# Side-chain swaps in a minibinder against a ribbon-helix-helix protein

A tyrosine on a target helix marked one end of this binding site. From it, a stretch of glutamine, isoleucine, two glutamates and leucine led toward an arginine, and the target's N-terminal loop lay alongside. The target was a ribbon-helix-helix domain-containing protein from Rhizobiaceae, and its partner was a 92-residue minibinder.

Target sequence: MINPPSTQPDSPERKVELDQTVDYAVQILVEEAHLVGWTRVEFLTAILDAANARLSAIEEERELEAGGN

Starting binder: SSPFERLGRRLLRKLREAAEVLDFPAIADITIEYISELGDTEFETEQEKEDAAEITRDFIEILEDLAKRDPKNAFIYNSLVRVLRIGLKRLQ

All structures and changes in binding described here were computed, not measured.

On binder helix 2, Phe24 and Ala28 lay against target Tyr24, Ile32 against target Gln27 and Ile28, and Ile35 against target Glu31, while Ser36 and Asp40 engaged target Arg40. Binder helix 4 ran from the target's N-terminus past its Ile28 and Glu32 to its Leu35. Each trial made one swap in the reference, meaning the best design up to that point.

## Trial 1: A28F

The verdict on the A28F variant was an improved binder, as predicted. Ala28, on binder helix 2, had reached only target Tyr24, whereas phenylalanine also covered target Gln27 and Ile28. The ring probably filled space that a methyl group left open, burying more nonpolar surface. Nearby, binder Asn73 and Ile76 picked up target Asn3, binder Phe75 eased off target Met1 and Ile2, and binder Ile76 left target Ile28. A28F was carried forward.

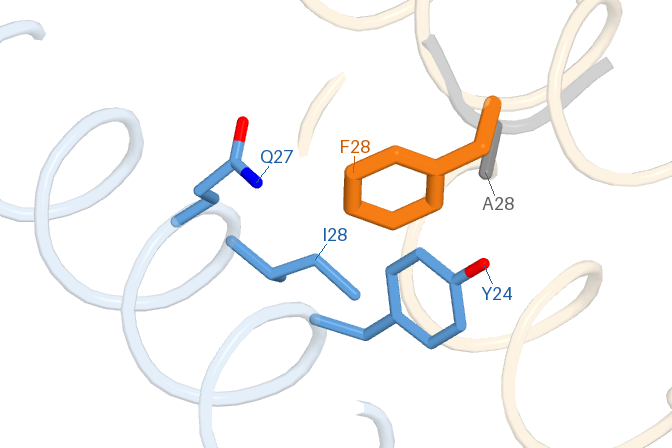
A28F, with the old side chain in gray, the new one in orange, and target Tyr24, Gln27 and Ile28 in blue. Dashes in these pictures mark polar contacts in a single prediction; a bond that most other predictions lack is treated as absent in the text.

## Trial 2: S36Y

Predicted binding after S36Y was much weaker. Ser36, on binder helix 2, had hydrogen-bonded to target Arg40. Tyrosine instead pressed against both that arginine and target Glu31. A rigid, bulky ring may have fitted poorly between these charged side chains. The swap was dropped.

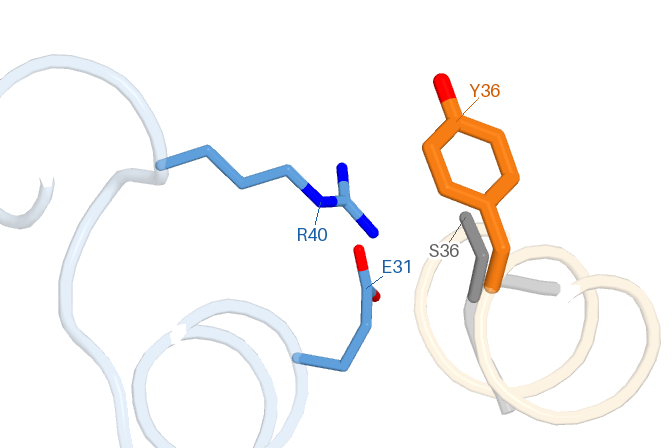
S36Y beside target Glu31 and Arg40.

## Trial 3: F75L

Given F75L, modelled binding to the target rose. The old phenylalanine and the new leucine, on binder helix 4, both only grazed target Met1, Ile2 and Asn3, and binder Asn73 and Ile76 lost their contacts with target Asn3. These contacts did not explain the gain. The reference became A28F+F75L.

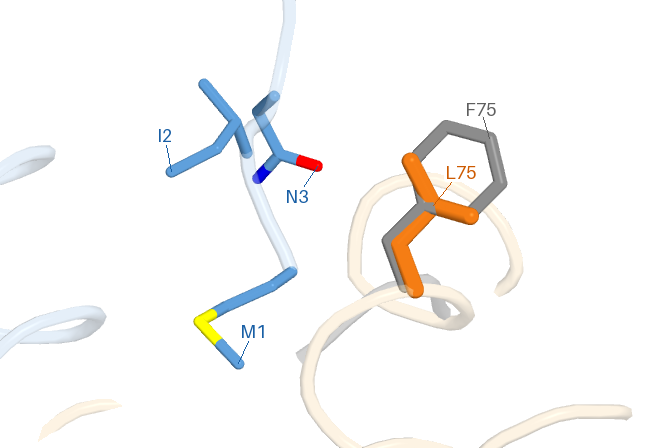
F75L near target Met1, Ile2 and Asn3.

## Trial 4: G87E

The G87E variant was predicted to be a severely impaired binder. Gly87, on binder helix 4, had scarcely met target Leu35. Glutamate lay against that leucine, and binder Arg90 stopped doing so. Crowding a charged side chain against a hydrophobic one was the likely cost, which a new hydrogen bond from binder Asn73 to target Asn3 did not offset. Glycine stayed.

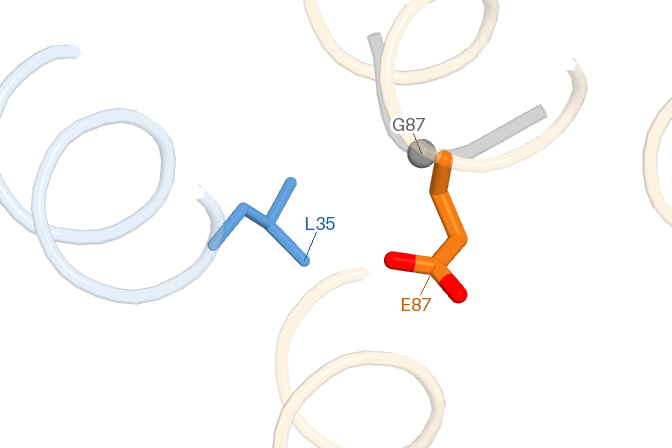
G87E next to target Leu35.

## Trial 5: R90K

Computed binding after R90K was about the same. Arg90, on binder helix 4, had rested on target Leu35 and hydrogen-bonded to its backbone. Lysine, also long and positively charged, kept the packing without the bond, suggesting that the bond added little. The reference kept arginine.

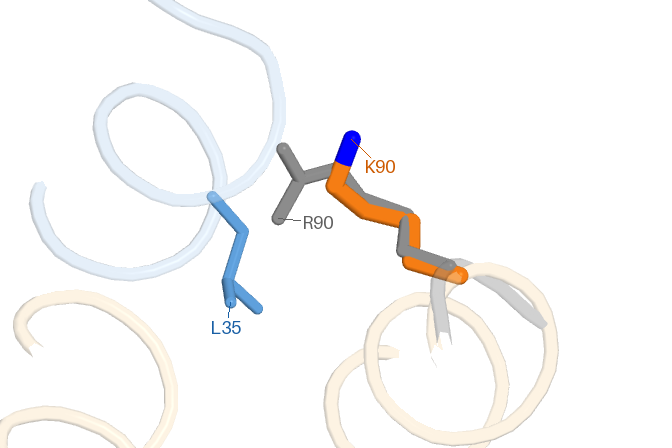
R90K with target Leu35.

## Trial 6: F28W

With F28W, predicted binding dropped. Tryptophan touched target Tyr24, Gln27 and Ile28, as phenylalanine had, but binder Ile32, one turn along helix 2, lost its hold on target Gln27 and Ile28. The larger ring seemed to fit at its neighbor's expense, despite added contacts from binder Leu75 to target Met1 and Asn3 and from binder Ile76 to target Tyr24. Phenylalanine was retained.

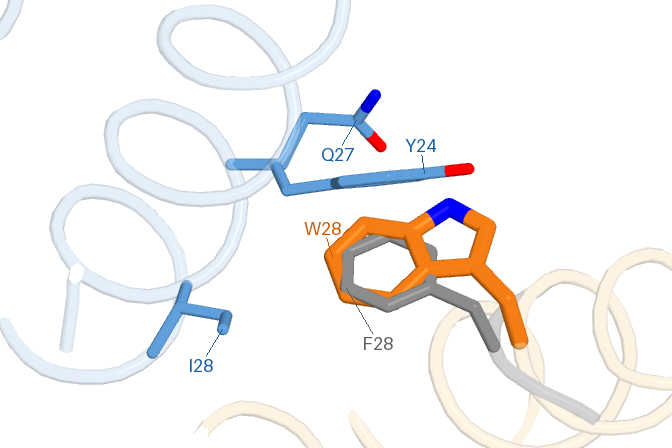
F28W against target Tyr24, Gln27 and Ile28.

## Trial 7: I76W

For I76W, the computed verdict was a roughly equivalent binder. Ile76, on binder helix 4, had only brushed target Met1, Asn3, Tyr24 and Ile28. Tryptophan spread across target Thr21, Tyr24, Ala25 and Ile28, and binder Leu75 reached target Asn3. The extra contact brought no clear benefit, perhaps because accommodating the ring cost as much as it gained. The swap was not adopted.

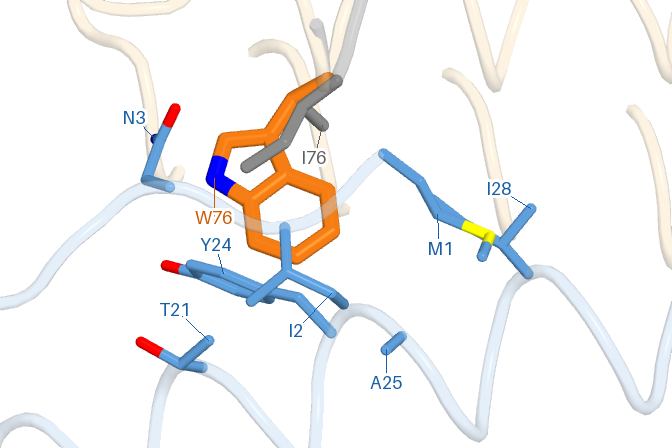
I76W with the target's N-terminal residues and its Thr21, Tyr24, Ala25 and Ile28.

## Trial 8: L80Y

Binding after L80Y was predicted to be far weaker. Both leucine and tyrosine at this helix 4 position met target Ile28, but with tyrosine present, binder Phe28 and Ser79 no longer did. The larger, hydroxyl-bearing ring probably disrupted the close packing around that isoleucine. New contacts from binder Asn73 and Leu75 to the target's N-terminal loop did not compensate, and leucine stayed.

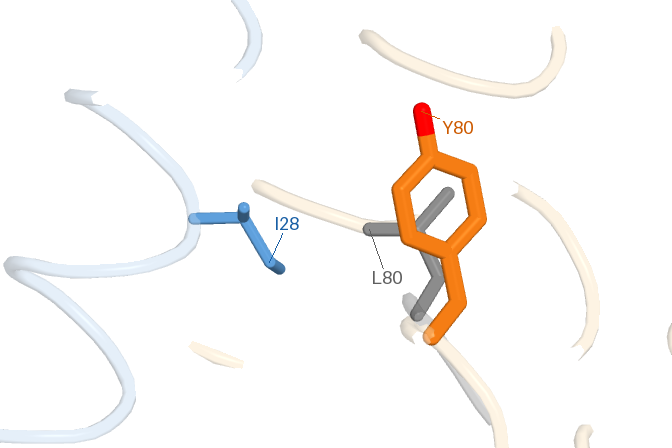
L80Y beside target Ile28.

## Trial 9: S36G

Given S36G, modelled binding stayed about level. Glycine gave up the binder serine's hydrogen bond to target Arg40 and made only glancing contact with that residue and target Glu31. The bond therefore looked dispensable, which pointed to the ring itself as the trouble with S36Y. Serine remained in the reference.

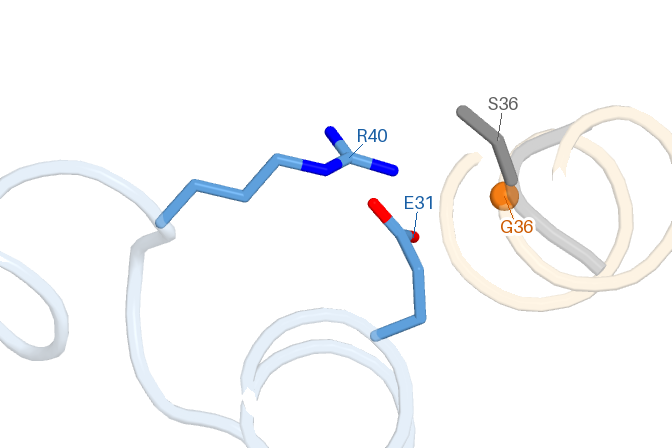
S36G near target Glu31 and Arg40.

## Trial 10: S79L

The prediction for S79L was a greatly impaired binder. Ser79, on binder helix 4, had hydrogen-bonded to the backbone of target Met1 while sitting against target Ile28. Leucine lost both interactions and leaned on target Met1, as binder Leu75 now did too. The spot appeared to suit a small polar side chain that could pair with the backbone. The swap was discarded.

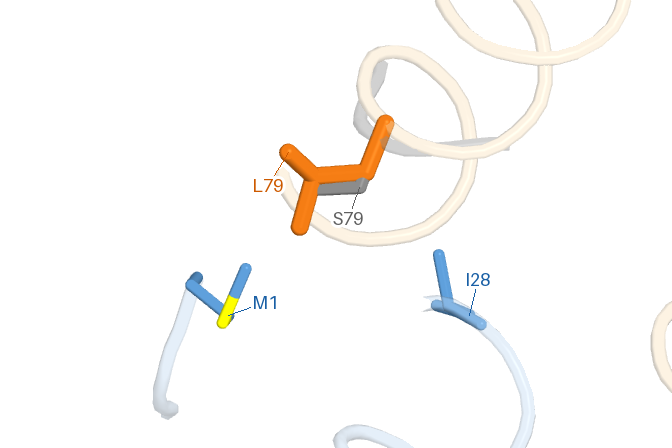
S79L with target Met1 and Ile28.

## Trial 11: L75V

Expected binding after L75V was essentially unchanged. Where binder Leu75 had skimmed the target's first three residues, valine settled against target Met1, and binder Asn73 and Ile76 regained target Asn3. Such contacts with the loop seemed to count for little. The reference kept leucine.

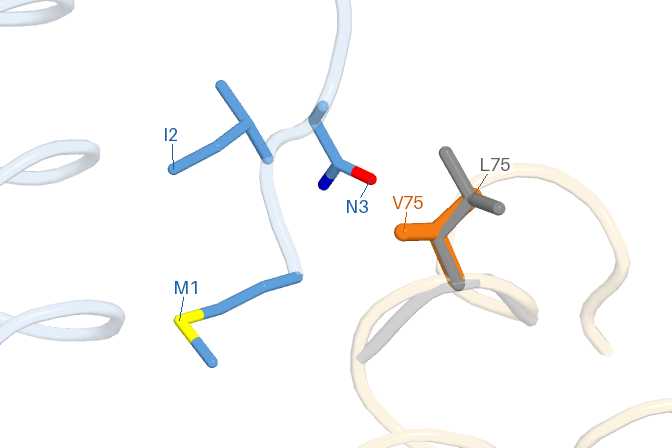
L75V alongside target Met1, Ile2 and Asn3.

## Trial 12: S79I

With S79I, computed binding dropped sharply. Isoleucine touched target Met1 and Ile28 but could not form serine's hydrogen bond to the Met1 backbone, and binder Ile35 came away from target Glu31. Unlike leucine, it preserved the contact with target Ile28, so the likelier shared causes were the missing hydroxyl and the added bulk. The two swaps could not separate these. Serine stayed.

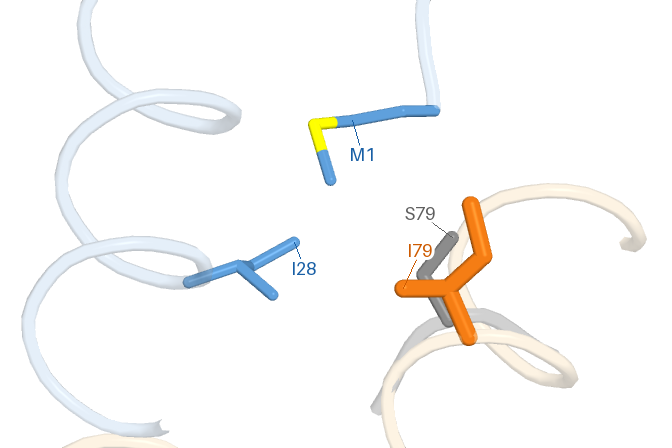
S79I beside target Met1 and Ile28.

## Trial 13: F28M

The modelled verdict on F28M was an impaired binder. Methionine kept phenylalanine's contacts with target Tyr24 and Ile28 but missed target Gln27, and binder Ile32 and Ser79 both lost target Ile28. A slim, flexible chain presumably filled the space less well than a flat ring. Phenylalanine, now ahead of alanine, tryptophan and methionine, was retained.

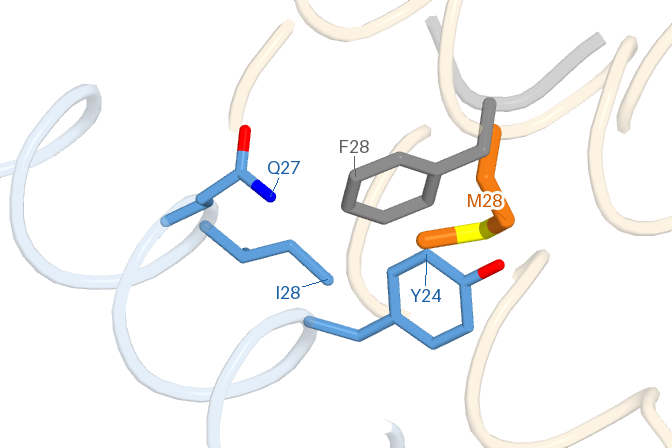
F28M against target Tyr24, Gln27 and Ile28.

## Trial 14: D29N

Predicted binding after D29N was much the same. Neither aspartate nor asparagine at this position on binder helix 2 made lasting contact with the target, so removing the charge probably mattered little to the interface. The swap was not carried forward.

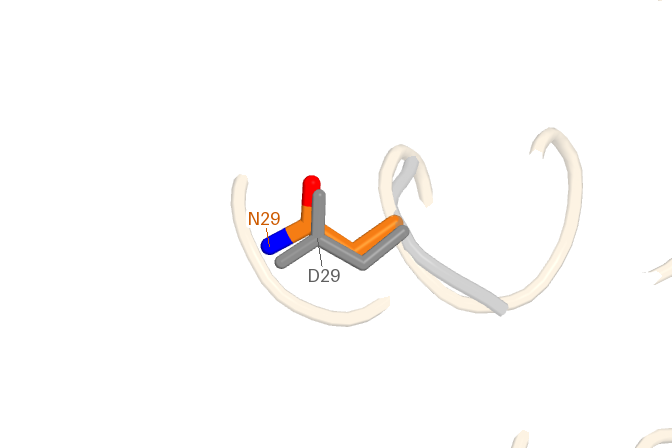
D29N on the binder, with no target residue near enough to be drawn.

## Trial 15: G39L

Given G39L, predicted binding fell steeply. Gly39, on binder helix 2, had lain just within reach of target His34 and Leu35, and leucine pressed onto the latter. Binder Asp40 gained a hydrogen bond to target His34 and binder Ile86 met target Leu35, but binder Val83 and Ile86 both left target Glu32. The added bulk may have shifted how helix 4 sat on the target. Binder Asn73 also bonded to target Asn3, as it had across very different outcomes. Glycine was kept.

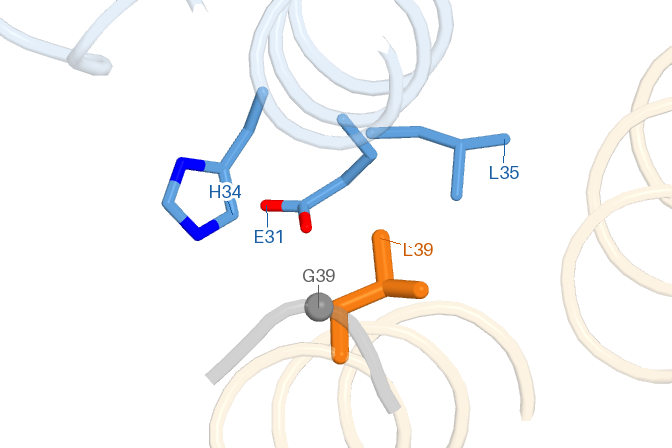
G39L near target Glu31, His34 and Leu35.

## Trial 16: S36R

The S36R variant was computed to be a roughly equivalent binder. In place of serine's hydrogen bond to target Arg40, arginine lay along target Glu31 and formed a salt bridge with it. This also brought its positive charge close to target Arg40, so attraction and repulsion may have cancelled. Binder Asn73 and Ile76 again picked up target Asn3. The reference was unchanged.

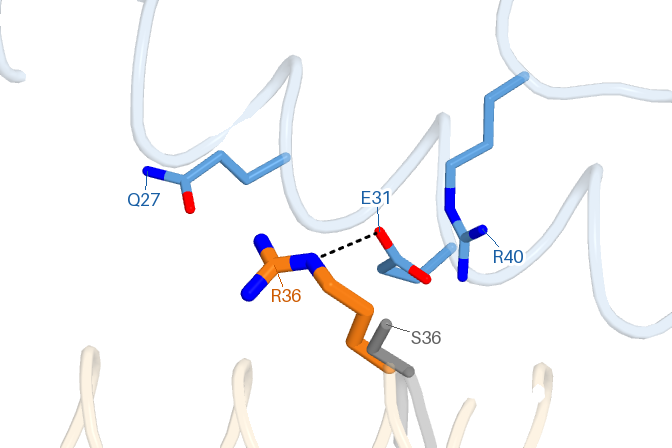
S36R among target Gln27, Glu31 and Arg40.

## The final design

The best design overall was A28F+F75L. It was predicted to bind far better than the starting binder, and its interface was modelled with confidence.

Final binder: SSPFERLGRRLLRKLREAAEVLDFPAIFDITIEYISELGDTEFETEQEKEDAAEITRDFIEILEDLAKRDPKNALIYNSLVRVLRIGLKRLQ

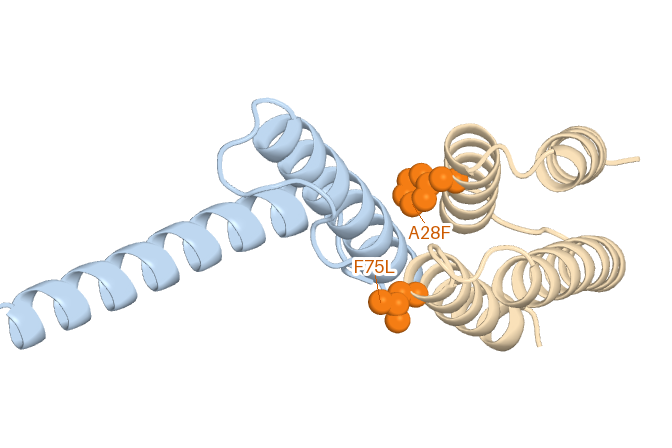
The whole final complex, with the target in pale blue, the binder in pale orange, and the side chains changed by A28F+F75L as orange spheres.

## What this target wanted from a binder

The predictions favored closely fitted hydrophobic packing over target Tyr24, Gln27 and Ile28, supplied by binder Phe24, Phe28, Ile32 and Leu80. Phenylalanine was the best size and shape tried at binder position 28. Beside the target's N-terminus, they favored a small, hydrogen-bonding serine at binder position 79, and leucine or valine over phenylalanine at 75.

Binder Asp40 and Arg82 formed salt bridges with target Arg40 and Glu32, respectively, and binder Ile35, Val83 and Ile86 lay against the two target glutamates, although no swap tested these five positions. There was some latitude elsewhere on the binder, with serine, glycine or arginine at 36, isoleucine or tryptophan at 76, arginine or lysine at 90, and aspartate or asparagine at 29.

The predictions most strongly disfavored added bulk where room appeared limited: tyrosine at binder position 36 or 80, leucine or isoleucine at 79, and leucine at 39 or glutamate at 87, where glycines faced target Leu35. Extra contacts alone were a poor guide to predicted binding, especially when neighboring residues lost theirs.